Design review of a minibinder against FlgF

The target is the flagellar basal-body rod protein FlgF from Alphaproteobacteria: MESGLYVAVSGQLAAQRRLDTIAHNIANINTPGFRAEEVSFASLISNAGKDPVAFSSSGESFISRKTGPVIQTGNPLDIAVSGDAWMAMETPSGLAYTRDGRLQVTQEGQLRSINGYPVLDVSGAPIQVGPKDGPITISADGMVSQQGLRLGAVGLFTLDEQSKLVRYDNSALLSDIPGQPVVNFNNVSVQQGFLEKSNVDAMMEMTKLITLTRNFEAVSSATDQFQDSLKEAIRKLGTNG

The starting binder has 71 residues: MSRRERRRRLRYLRAVREFIKYLPAEHGIPPSAALLFWFRVRRRYGLDEDVTPEEAIEKGKEELRRLERRR

In silico complex, binder last:
């Protein structure tokens, strides 16, 4: 009898987590290098084992590591990584990894991400170029050259399959296990003038959105609980300006 | 699914995406709260899957004004 109440509450928590993943994925469909959020079925089973009737679909989200499509942009400061590797950046929260290959050069000649973080070589050092010395070229091993001079290589890192990834920014990820430098470029390369798009499947997300909309409209008792969440969001939106 | 229905759904996805990006950019709320607000706006103003991004955002602003006026 009371187990049915716990199952109903667990179903609402799972709906909230599906809402969170769908909303983040939709917001970032066009964010280069973005990795979709997904809900793990194995995590759902593990949580249910602690209380056999407490959670019907409450699971943890995880970040999908599947590659997104690659497009040609023609911008010499855009790069895409081919293979299972990540670029690294220095952030205020420490070392972060990304597939977002939009680069810029500062007035001082430092190579940085579009968000302003230094892009690192395999030793963790920033890469310097001559800001007035003409176009850069970036070879398949990530080597940055200018006027025929080798200036440094964009570091590529593998992330352990057991690493827990936490979103730092739209496209950047923190890892609890440090990435390992790539030293063999047989299966990993860099493509200058290309950019990886998000791995969000728009049609899949649309299907999930339609299902979520129907569930929201059909469940009258859950409407009061969603309204409490909405009232909190509206208070945050209020005239506090 | 027909090609026409697929295109209609992708247009709707774009409208929802623009709506839920508008609120975090302007008011600092998470995308999930923005999506819940979208469901409220959709229901109140009878918006269907043919809604444009501009119309969705306009109705979202109208609903915010209504809620502020009530208290």

The site is a largely hydrophobic, helical surface formed mainly by target residues Leu19 to Asn30 and Ala202 to Leu237. The binder's first two helices cover most of it, and its third reaches target Ile234 and Leu237. All structures and binding changes here are computed, and none is measured in the lab. Every mutation is in the binder, and each variant is compared with the parent sequence, meaning the best design up to that point.

Y12P replaces a helix 1 tyrosine that rests on target Met206. On this prediction, it would make binding weaker. The model cannot place the variant reliably, plausibly because proline both removes the ring and breaks the helix's backbone hydrogen bonding.

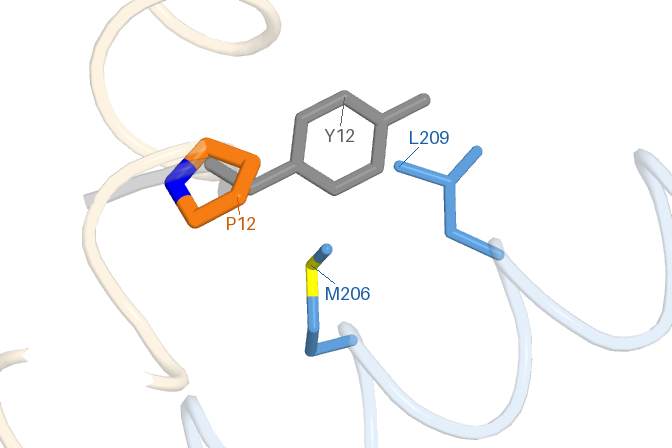
Y12P beside target Met206 and Leu209, with the old side chain gray, the new one orange and target residues blue. Each close-up shows one of several predicted models, with close polar atoms joined by dashes; the text counts only contacts that most of the models share.

L36G removes a helix 2 side chain that touches target Leu19, Phe216 and Phe226. The model says this greatly weakens the interface, and it finds no dependable binding mode. Glycine probably leaves that hydrophobic patch uncovered and loosens the helix.

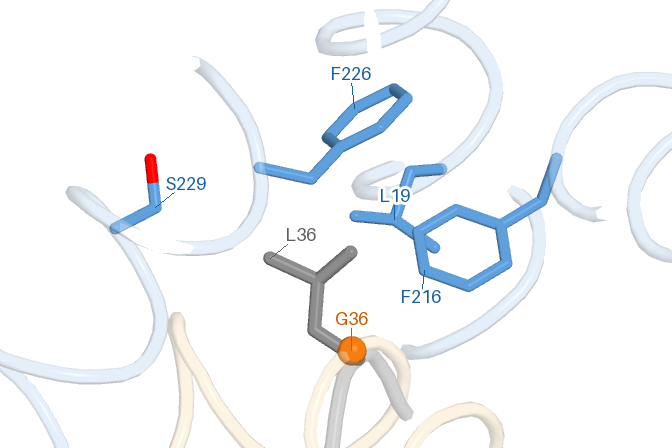
L36G overlaid on the parent pose, near target Leu19, Phe216 and Phe226.

I20F alters the helix 1 residue lying against target Ala23, Ile26 and Ala27. With it in place, the binder is predicted to underperform the parent sequence. Its placement is uncertain, but a phenyl ring may be too bulky where alanines let the helices approach closely.

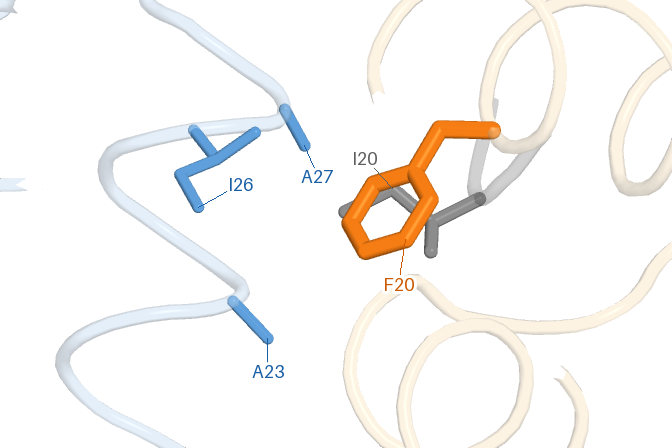
I20F with target Ala23, Ile26 and Ala27.

R17F+K21Y changes binder Arg17, which touches target Ile26 and Asn30, and binder Lys21, which touches target Ala27. Modeling suggests a large loss of affinity. No trustworthy complex emerges to explain it, though two rigid rings may suit this edge less well than flexible, charged chains.

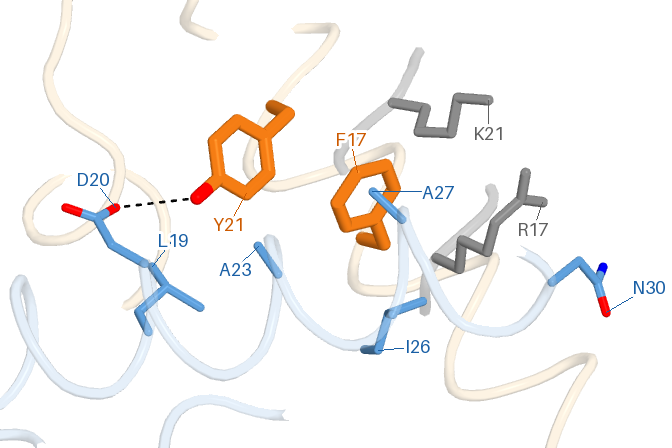
R17F+K21Y near target Ile26, Ala27 and Asn30.

L35P+L67A replaces a helix 2 leucine set against target Leu19, Ala23 and Leu209, and a helix 3 leucine on target Ile234. The predicted effect is to reduce binding sharply, leaving the pose unresolved. Proline within a contact helix is the likelier cause, although neither mutation is tested alone.

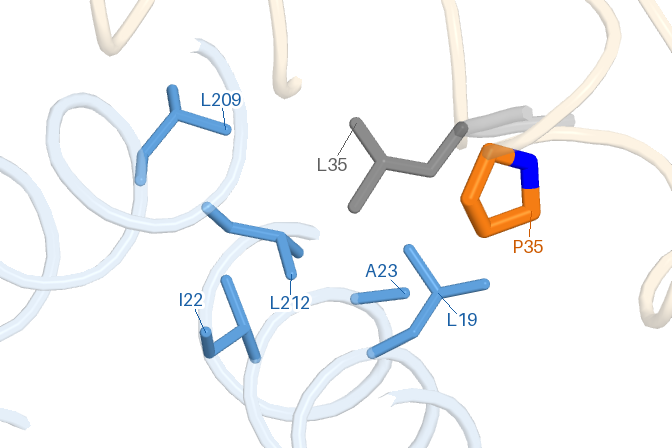
L35P overlaid on the parent pose, among target Leu19, Ala23 and Leu209.

F39L shrinks a helix 2 residue that meets target Leu209, Leu212, Thr213 and Phe216. On this prediction, binding would be stronger, and the variant becomes the parent sequence. Binder Leu39 keeps those partners except Leu209, while binder Leu35 shifts from target Leu209 to Leu212. The smaller side chain may let the helix settle more comfortably.

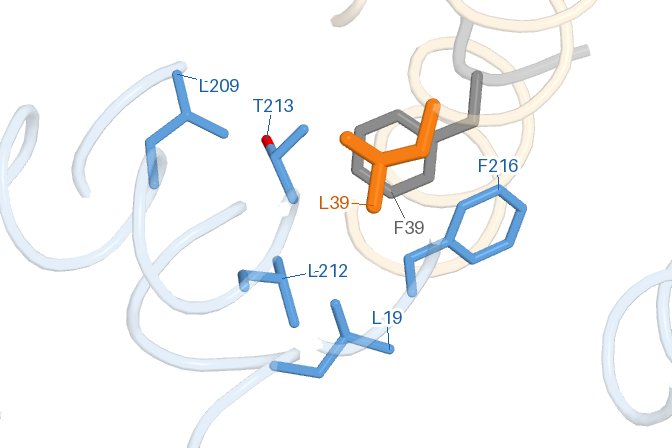
F39L with target Leu209, Leu212, Thr213 and Phe216.

K21N+P31H changes the lysine on target Ala27 and a proline, early in helix 2, on target Ala23. The model says the pair strengthens the interface, so both are carried forward. Binder Asn21 still touches target Ala27 and now hydrogen-bonds to its backbone, while binder His31 spans target Ala23, His24 and Ala27. Either the new bond or the broader packing could account for the gain.

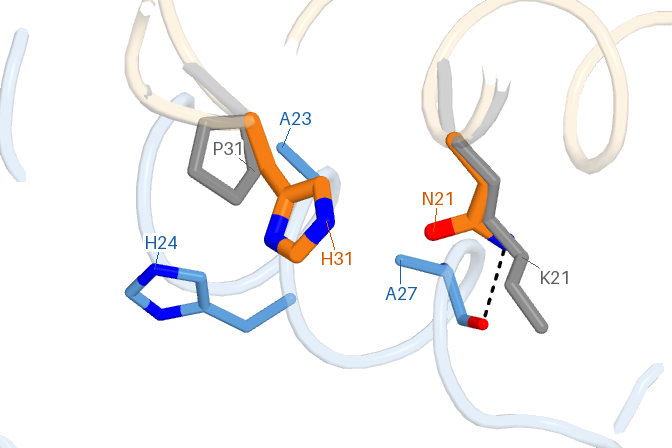
K21N+P31H by target Ala23, His24 and Ala27, with the earlier binder overlaid on the new pose.

L35F+L36M replaces binder Leu35, now nestled among target Leu19, Ile22, Ala23 and Leu212, and binder Leu36, on target Leu19. In the model, this variant falls far below the parent sequence. The phenylalanine trades target Ile22 and Leu212 for Leu209, and the methionine moves to target Phe216. Binder Leu39 and Arg42 also lose target Leu212 and Thr213, respectively, suggesting that helix 2 no longer sits as well.

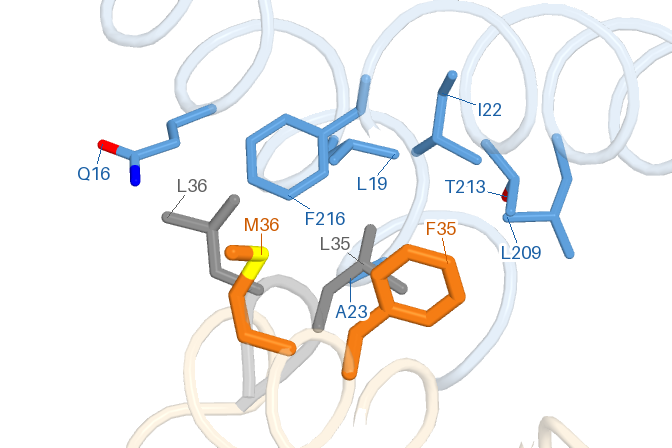
L35F+L36M among target Leu19, Ile22, Ala23, Leu209 and Phe216.

P30W+H31Y alters a loop proline with no lasting target contact and the histidine on target Ala23, His24 and Ala27. Modeling suggests that the binder loses much of its affinity, and gives no reliable pose. The proline may help shape the entry to helix 2, or the larger rings may not fit.

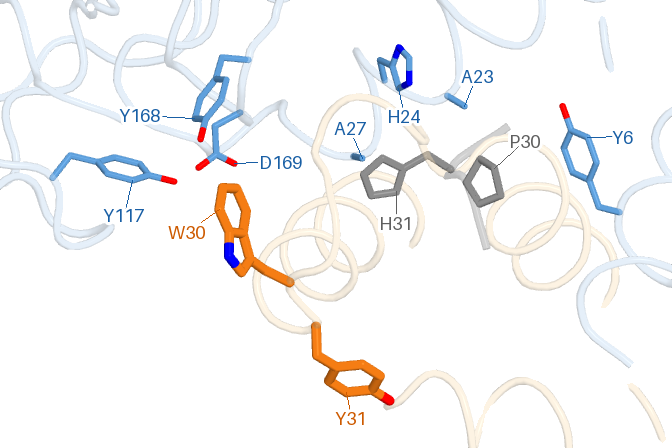
P30W+H31Y overlaid on the parent pose, near target Ala23, His24 and Ala27.

S32L+R42H changes two polar contacts. Binder Ser32 touches target Leu19 and hydrogen-bonds to target Asp20, while binder Arg42 touches target Thr213 and forms a salt bridge with target Glu217. The computed effect is to cut binding steeply. Both polar bonds vanish, and binder Leu35 loses target Leu19, Ile22 and Leu212. New packing, including binder Leu32 on target Phe226, apparently cannot compensate.

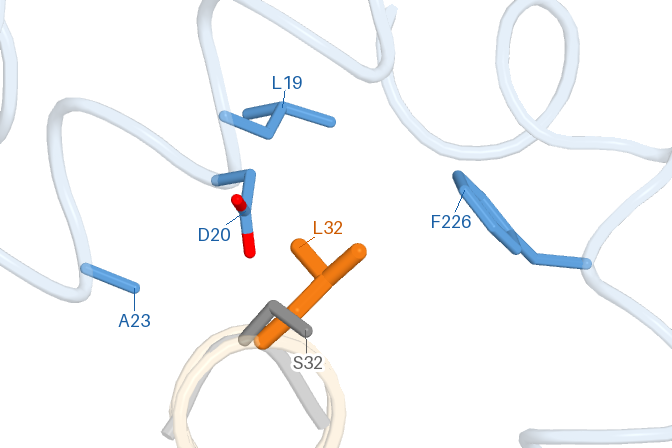
S32L near target Leu19, Asp20 and Phe226, with the earlier binder overlaid on the new pose.

M1V+L13F replaces the terminal methionine on target Met203 and a helix 1 leucine between target Ile26, Ile29, Ala202 and Met206. On this prediction, binding would be far weaker. The valine only grazes its partner, while the phenylalanine keeps the leucine's contacts. Nearby, binder Asn21 loses its hydrogen bond, and binder Arg17 and His31 lose target Ala27 and His24, respectively. The ring may wedge the helices apart, but its effect is not isolated.

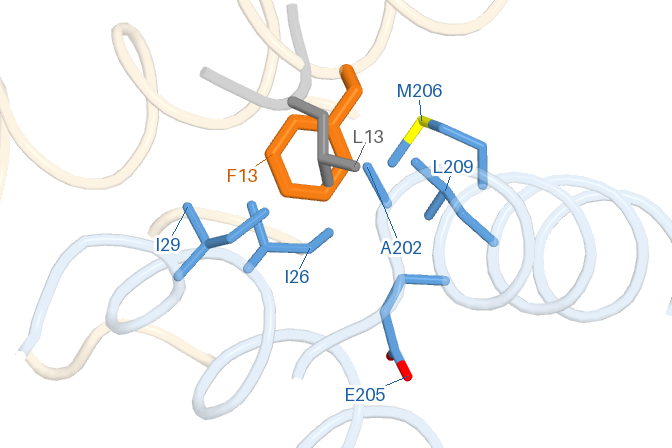
L13F among target Ile26, Ile29, Ala202 and Met206.

R9I+L35Y changes a helix 1 arginine lying along target Met203 and Met206, and the leucine enclosed by target Leu19, Ile22, Ala23 and Leu212. The model says the interface weakens greatly, with no credible docking. Tyrosine may crowd this nonpolar pocket, which would fit the phenylalanine result, though every mutation at binder position 35 has a companion.

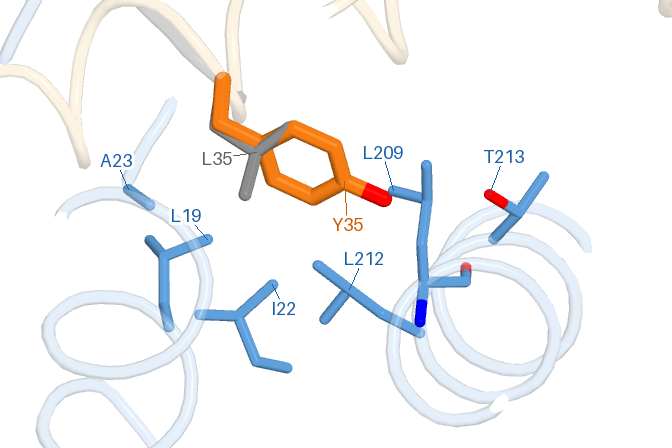
L35Y overlaid on the parent pose, among target Leu19, Ile22, Ala23 and Leu212.

L36Y+R43L replaces the leucine on target Leu19 and a helix 2 arginine that skims the target from Phe216 to Asp224. With both in place, the binder is expected to underperform the parent sequence. The tyrosine adds target Phe216 and the new leucine meets target Phe216 and Glu217, but binder His31 loses target His24. Removing a positive charge near target Glu217 and Asp224 may outweigh the added packing.

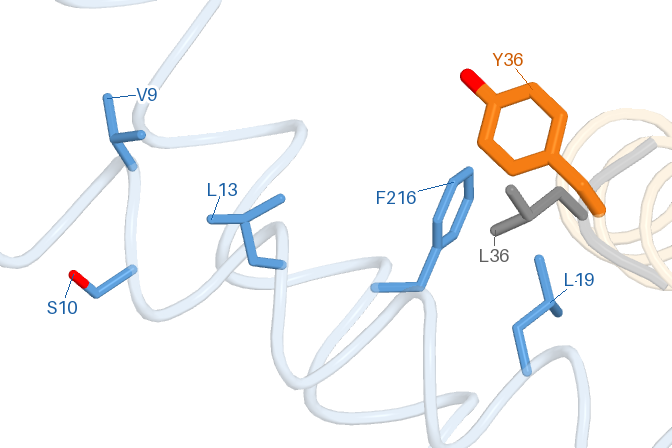
L36Y with target Leu13, Leu19 and Phe216.

Y12W enlarges the ring resting on target Met206. Modeling suggests a large drop in affinity. Yet the tryptophan keeps that contact and adds target Leu209, while binder Ile29 and Phe37 gain target Leu237 and Ile234, respectively. The contacts do not explain this result.

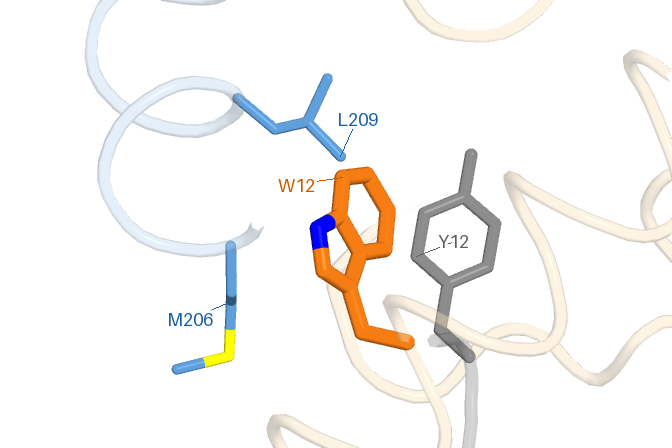
Y12W beside target Met206 and Leu209.

R14D+R40Q replaces a helix 1 arginine with no persistent target contact and a helix 2 arginine that just brushes target Phe216. The predicted effect is to boost binding, and both mutations join the parent sequence. The aspartate only grazes target Asn30, as the glutamine does target Phe216 and Leu230, so direct contacts explain little. Lowering the charge of this arginine-rich binder may ease repulsion within it.

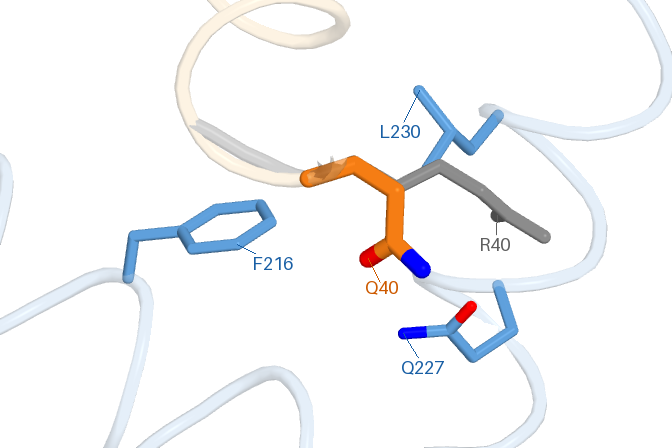
R40Q near target Phe216, Gln227 and Leu230, with the earlier binder overlaid on the new pose.

R17M+S32W changes the arginine now on target Ile26 and Ala27, and the serine that touches target Leu19 and bonds to target Asp20. On this prediction, the pair would make binding weaker. The methionine keeps the arginine's partners and the tryptophan adds target Gln16, but the hydrogen bond disappears and binder Arg9 leaves target Met203. As with S32L, the missing bond is a plausible but unproven cause.

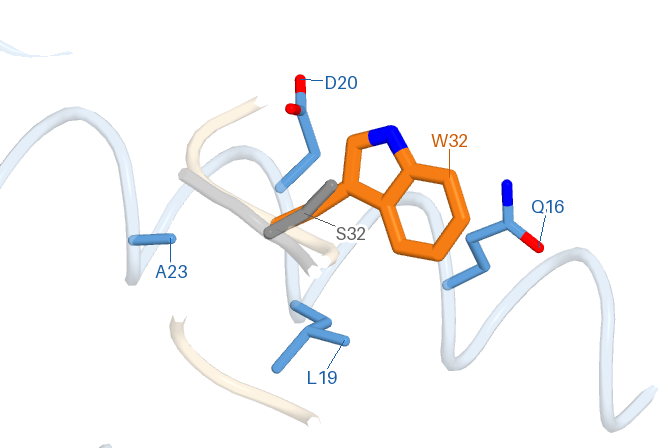
S32W with target Gln16, Leu19, Asp20 and Ala23.

The best design carries R14D+K21N+P31H+F39L+R40Q and has a confidently modeled interface, predicted to be far better than the starting one: MSRRERRRRLRYLDAVREFINYLPAEHGIPHSAALLFWLQVRRRYGLDEDVTPEEAIEKGKEELRRLERRR

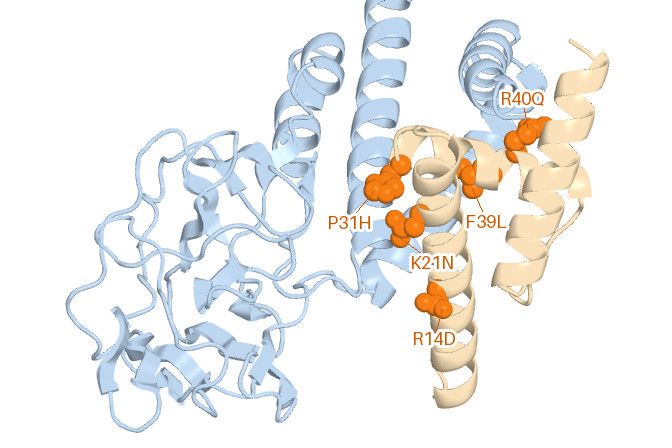
The final complex, with the target pale blue, the binder pale orange and side chains that differ from the start as orange spheres.

The predictions favor a core of medium-sized aliphatic side chains. On helix 1, binder Leu13 and Ile20 cover the patch around target Ile26, with binder Tyr12 alongside on target Met206. On helix 2, binder Leu35, Leu36 and Leu39 cover target Leu19, Ile22, Leu212 and Phe216. Single mutations support aliphatic residues over phenylalanine at binder positions 20 and 39, while the evidence at 13 and 35 comes from paired changes.

Around that core, they favor polar residues with specific partners: binder Ser32 with target Asp20, binder Arg42 with target Glu217, binder Asn21 with the backbone of target Ala27, and binder His31 against target His24. Less positive charge at binder positions 14 and 40 also appears helpful, although all these polar preferences rest on paired mutations. The predictions argue against introducing proline or glycine within the contact helices, trading polar bonds for hydrophobic bulk, and placing larger aromatic rings in the interface, even where they touch more of the target.